# Sequence changes in a minibinder against an archaeal nascent polypeptide-associated complex protein

The surface covered by the binder had two parts: a β-sheet with an exposed edge, and a neighbouring helical region rich in methionine. Both belonged to the nascent polypeptide-associated complex protein of Methanococcus aeolicus. The 70-residue binder paired its single strand with the sheet edge and laid its third helix across the sheet face and the methionines. All structures and effects on binding described here were computed rather than measured.

Target sequence: MFPGRMNPKMMRQMQKMMSDMGMDSKDIKVLKITMELEDKIMVFEKPKVQVMDVMGNKTYTITGRAKNIKKDDIKAEQKEQIKDEEVKLDITKEDIEMVVNQCEVSEEEAKKVLEECNGDIAEAILKLSQ

Starting binder sequence: NNDAFVPILLYPQKMLDAVEDEELKEMIIEIIKKLNETDDPDEIARLARNLQYVIGYAYVKYQMEKEKNQ

In silico complex, binder last:
């Protein structure tokens, strides 16, 4: 009773070859994934996410339990108490600290300029260097 | 209900289209069959990682073969 032909030795050799070329499957820590579909919302809490970059092509594997929330059960009744009118810019603490350190300005000034530049660090630094 | 344990595989289509080796195709199919047959989260994660490596290897092999025609 020998197992099927997907032998562990071949898998190990394949993985080593890929690793020697710098192409490793890496686990990344993900707290939550939310997928908004046309008729429902799928939520993964603490899924297992594995990433591999193969010659510039990124692959992702997401495994975990998905909760499905039907949109037609959600009325406008929850009339938002939260107005998220702010434009969502991807400005992180690291971006702000980089501008602060590079241009020697306050965090408030760095944040303001980054918002004016739509999160473009290079443009913000250039603007402040004038 | 609405709860399901789901593996989601996100691969660029050009990588999938490049898998031409028959032995590698058979390995991919076998892993997918095993993924459809198990509900064990640890086994699903293990099989998904194996699949990443097999498809990645197939793409590298395909690219190497195309480069020698250059």

In the starting model, binder A4, V6, I8 and L10 formed backbone hydrogen bonds with target A66, G64, I62 and Y60, respectively. Binder Y53, V54, Y57 and V60 met the methionine-rich surface, while Q52 hydrogen-bonded to target S25, Q50 and T59. Each mutant was made from the running best and compared with it.

## L9H

L9H was predicted to stabilize the complex. On the binder strand, leucine had rested against target T61, whereas histidine only grazed target Y60 and T61. These lighter contacts did not explain the gain. The mutant became the running best.

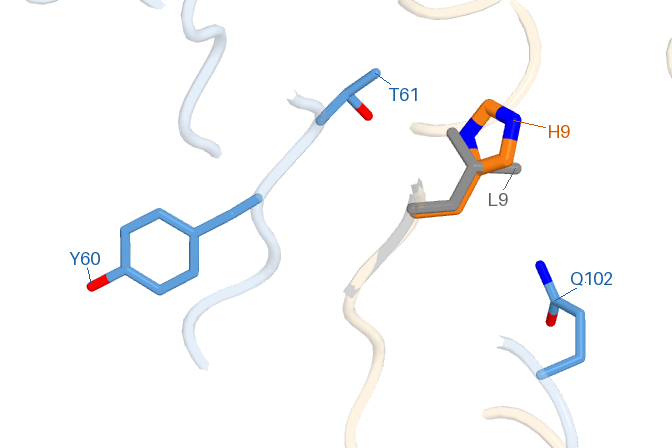
Binder change L9H near target Y60 and T61, with the old binder laid onto the new pose, the old side chain in gray, the new one in orange and target residues in blue. The close-ups each come from a single predicted structure, whose polar contacts are dashed; only those that persist from model to model count as bonds in the text.

## V6I

V6I was predicted to be neutral and was not retained. The larger side chain lost its contact with target F44, but the backbone hydrogen bond to target G64 remained. Strand pairing may have mattered more here than the exact shape of the β-branched side chain.

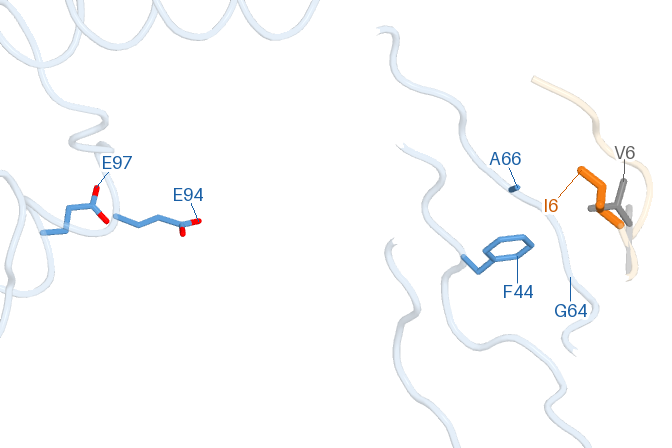
Binder change V6I with target F44, G64 and A66.

## I31L/V60F

The calculation strongly disfavored I31L/V60F, which was set aside. In helix 2, L31 met target M6 as isoleucine had. In helix 3, F60 kept target M21, M23 and M55 but lost M18. The pose shifted, and binder V6 lost its backbone bond to target G64. The ring may have been too bulky for the valine site, although neither change was tested alone.

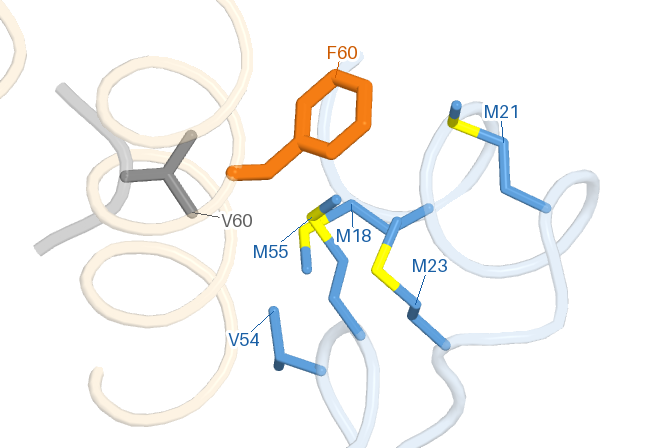
Binder change V60F among target M18, M21, M23 and M55.

## R49S/I55V/Y57F

R49S/I55V/Y57F, all in helix 3, left predicted binding about the same and was not kept. Binder R49 had hydrogen-bonded to target S25 and formed a salt bridge with target D27, but also lay near the like charge of target K48. Serine merely brushed target Q50, so relief of repulsion may have partly offset the lost bonds. Binder position 55 had no steady contact in either form, and F57 preserved the tyrosine's packing against target M14, M17 and M18.

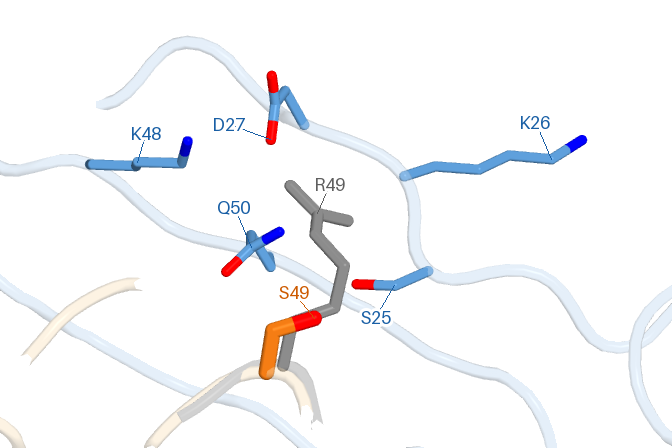
Binder change R49S with target S25, D27, K48 and Q50.

## K34Q/R49S/M64K

K34Q/R49S/M64K gave a predicted loss and was dropped. Serine again gave up the arginine's polar contacts. Binder Q34 lost the lysine's faint contact with target M6, and position 64 stayed at the fringe of target M21. Since R49S had also appeared in a neutral mutant, it could not be assigned the loss by itself.

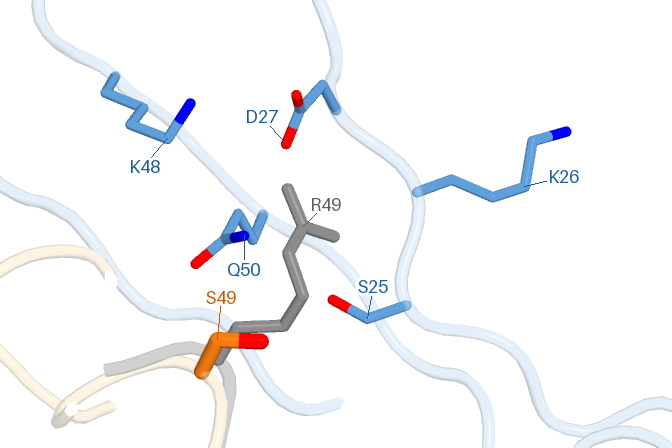
Binder change R49S beside target S25, K26, D27 and Q50.

## R49H/Y53H

R49H/Y53H was predicted to be highly deleterious and was discarded. The binder could not be placed reliably, so its new contacts were unknown. Binder Y53 had lain against target Q15, M18, S25 and M52 and hydrogen-bonded to the S25 backbone. Shortening both residues that held target S25 plausibly undermined the middle of helix 3.

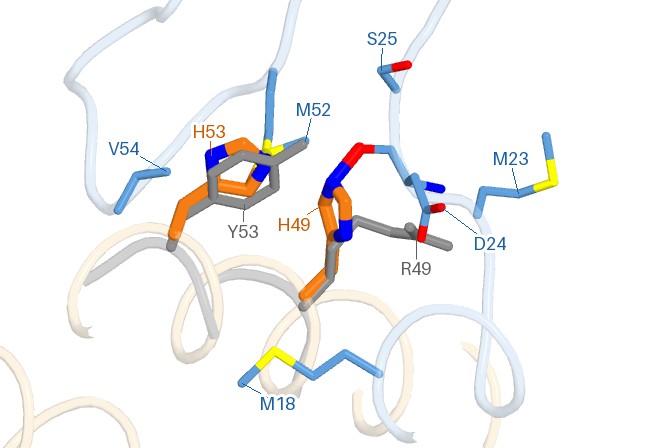
Binder changes R49H/Y53H near target M18, D24, S25 and M52, with the old binder laid onto the new pose.

## M15T/R49H/Y59Q

A large predicted loss ruled out M15T/R49H/Y59Q, for which no dependable binding mode emerged. Binder M15, in helix 1, had contacted target V54, N57 and T59, and binder Y59 had covered target V54, M55 and N57. Smaller polar residues may have covered this patch less well, but their effects could not be separated from that of R49H.

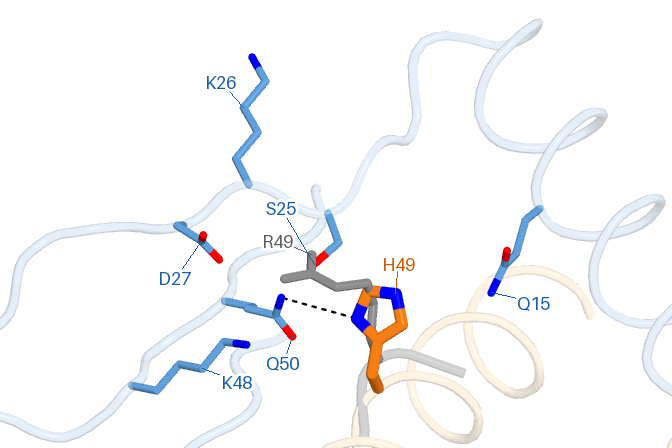
Binder change R49H with target S25, D27, K48 and Q50.

## E30N

The calculation was indifferent to E30N, and the running best stood. In helix 2, glutamate had skimmed target G4 and M6, and asparagine skimmed only M6. The charge at this peripheral site appeared to contribute little.

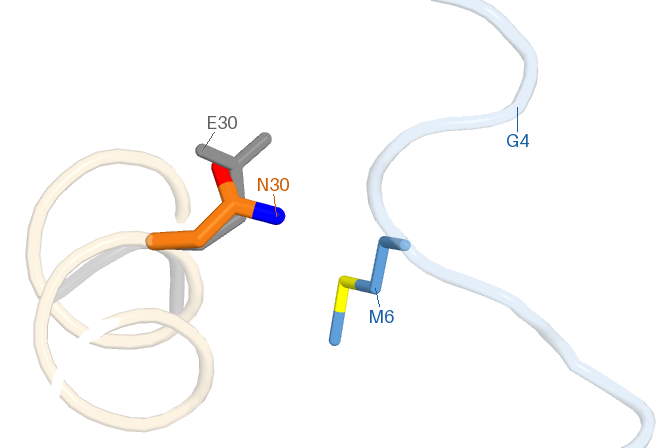
Binder change E30N near target G4 and M6.

## N36K/V54M

N36K/V54M was predicted to destabilize the complex slightly and was not adopted. Binder position 36 made no lasting contact before or after. At binder position 54, methionine kept target M14 but exchanged M11 for M6, while binder M27 lost target M14. The longer chain may have disturbed packing that suited the compact valine.

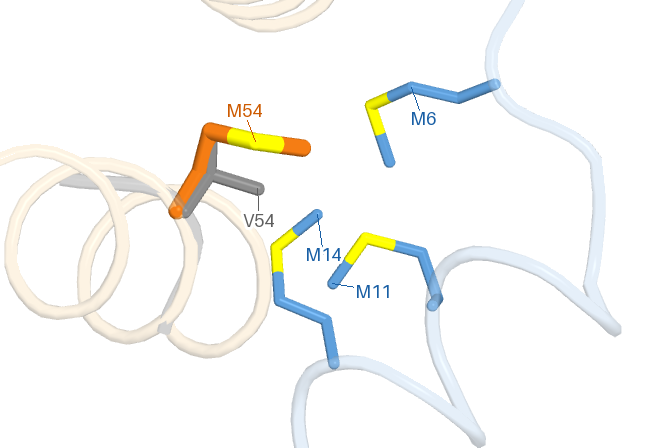
Binder change V54M among target M6, M11 and M14.

## L24Y/I32D

L24Y/I32D, in helix 2, was predicted to be neutral and was not carried forward. Tyrosine engaged target M14 more fully than leucine had, while binder position 32 remained without a steady partner. The added packing brought no net predicted benefit in this combination.

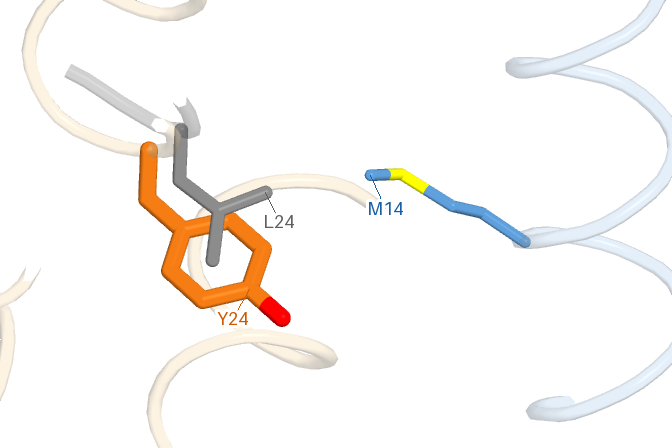
Binder change L24Y beside target M14.

## Q13R/G56A

Q13R/G56A was disfavored by the calculation and set aside. Binder position 13 had no persistent contact in either form. In helix 3, glycine had lightly touched target M18 and V54, whereas alanine pressed against target M52 and V54. Binder A45 and A48 lost their packing on target K48 and T61, respectively, which suggested a small adjustment of the helix without establishing its cause.

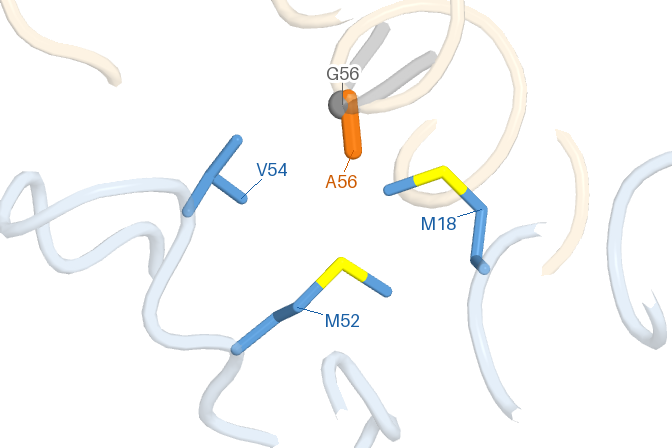
Binder change G56A with target M18, M52 and V54.

## D3G/R49S/Y57F

D3G/R49S/Y57F was predicted to destabilize the complex severely and was discarded. No trustworthy placement was obtained. Binder D3 had made a backbone hydrogen bond to target R65. Because the other two changes had been tolerated alongside I55V, one possible explanation was that flexible glycine loosened the strand in a binder already lacking the R49 bonds.

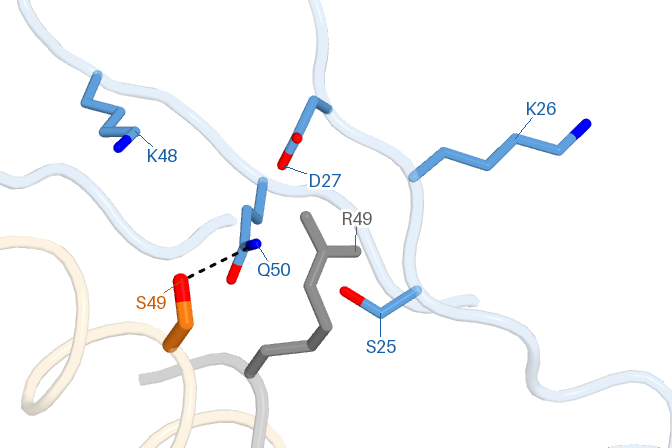
Binder change R49S near target S25, D27, K48 and Q50.

## E26D/A45T/Y57F

E26D/A45T/Y57F produced a slight predicted gain and became the running best. Early in helix 3, T45 stayed against target K48 and hydrogen-bonded to target T63, replacing alanine's backbone bond to target Q50. Binder F57 retained target M14, M17 and M18, consistent with methionines needing the ring more than its hydroxyl. Binder D26 lost marginal contacts with target F2 and P3. The threonine hydroxyl may have helped, but no change was isolated.

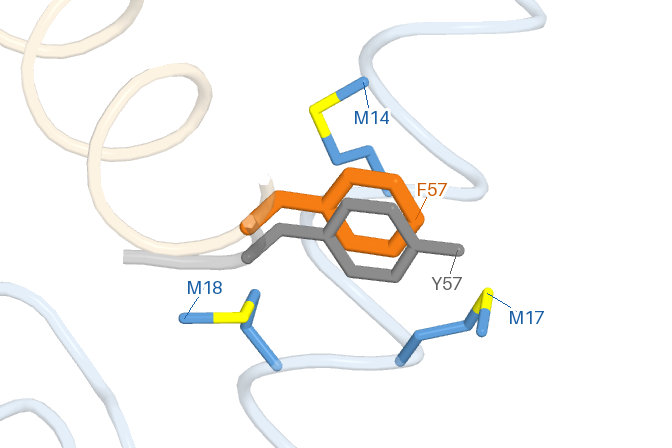
Binder change Y57F against target M14, M17 and M18.

## D3E/G56A

D3E/G56A brought neither a predicted gain nor a loss and was not kept. Binder D3 had by now only grazed target R65 and A66, and the longer glutamate reached target K67. Binder A56 again met target V54, so a methyl group there did not always accompany a loss.

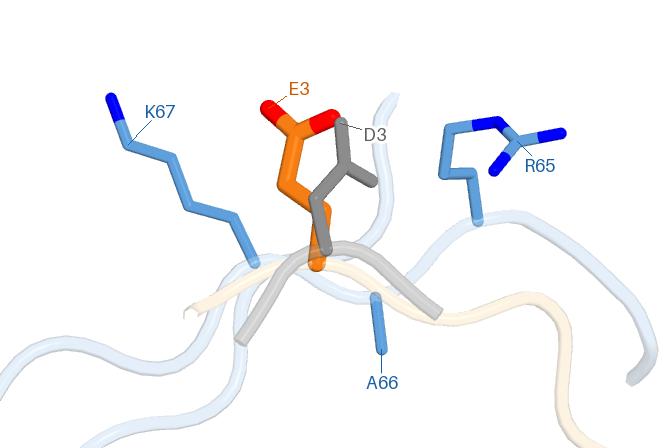
Binder change D3E with target R65, A66 and K67.

## M15V/E20K/D39S

The calculation favored M15V/E20K/D39S, making it the running best. Binder V15 kept target N57 but gave up target V54 and T59, while nearby binder P12 gained target K58. Binder loop positions 20 and 39 had no steady contacts before or after, although both changes removed negative charge. The contacts offered no clear explanation for the gain.

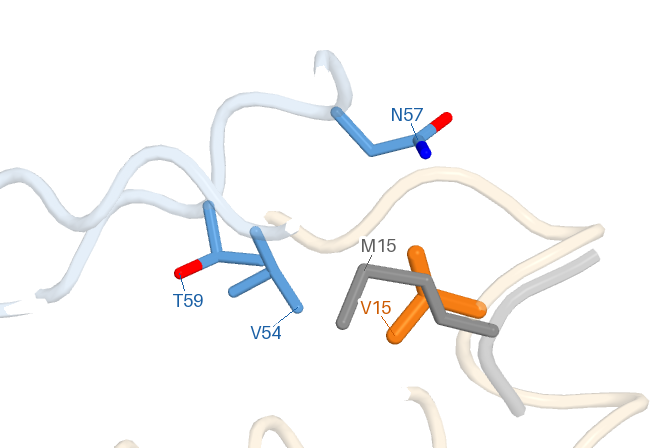
Binder change M15V near target V54, N57 and T59.

## D3E/I8V

D3E/I8V was predicted to be beneficial and was retained. Binder E3 replaced weak contacts at target R65 and A66 with packing and a salt bridge to target K67. Binder V8 lost target M42 but kept M35, F44 and I62, including the backbone bond to I62. The charge pair may have secured the end of the strand, or valine may have fitted better. D3E had earlier appeared in a neutral mutant, without that bridge, so the credit remained undivided.

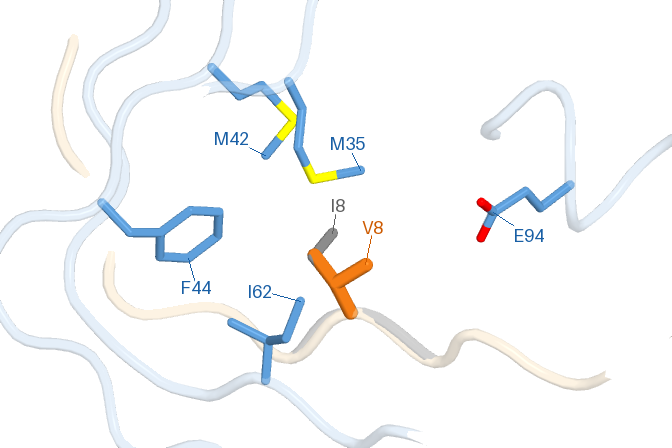
Binder change I8V among target M35, M42, F44 and I62, with the old binder laid onto the new pose.

## D3E/I8V/L9H/M15V/E20K/E26D/D39S/A45T/Y57F

The last mutant, carrying these accumulated changes, was the best overall. It had a confidently modelled interface and a large predicted gain over the start.

Final binder sequence: NNEAFVPVHLYPQKVLDAVKDEELKDMIIEIIKKLNETSDPDEITRLARNLQYVIGFAYVKYQMEKEKNQ

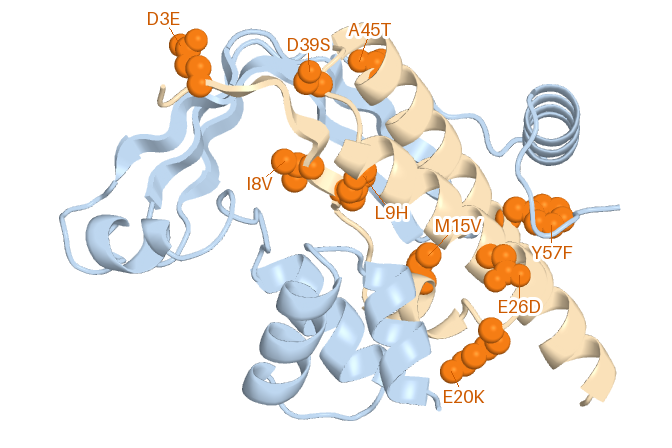
The whole final complex, with the target in pale blue, the binder in pale orange and side chains that differ from the start as orange spheres.

Along the target's sheet edge, the predictions favored a binder strand paired through positions 2, 4, 6, 8 and 10. The preferred strand had compact hydrophobic residues at 6 and 8 against target F44, and glutamate at 3 within reach of target K67. Histidine at binder position 9 was the only change favored in isolation.

On binder helix 3, the favored design met the methionines with aromatic rings at 53 and 57 and valines at 54 and 60. Binder Y59 covered target V54 and M55, and Q52, which was never varied, supplied hydrogen bonds. The predictions also leaned toward keeping binder R49, since no mutant lacking it improved, although its salt bridge was absent from the final model.

The calculations argued against glycine at binder position 3, histidines at 49 and 53, polar replacements at 15 and 59, a bulky ring at 60 and, more weakly, methionine at 54. Each of these cautions came from a mutant with several changes, so it applied most firmly to the combination tested.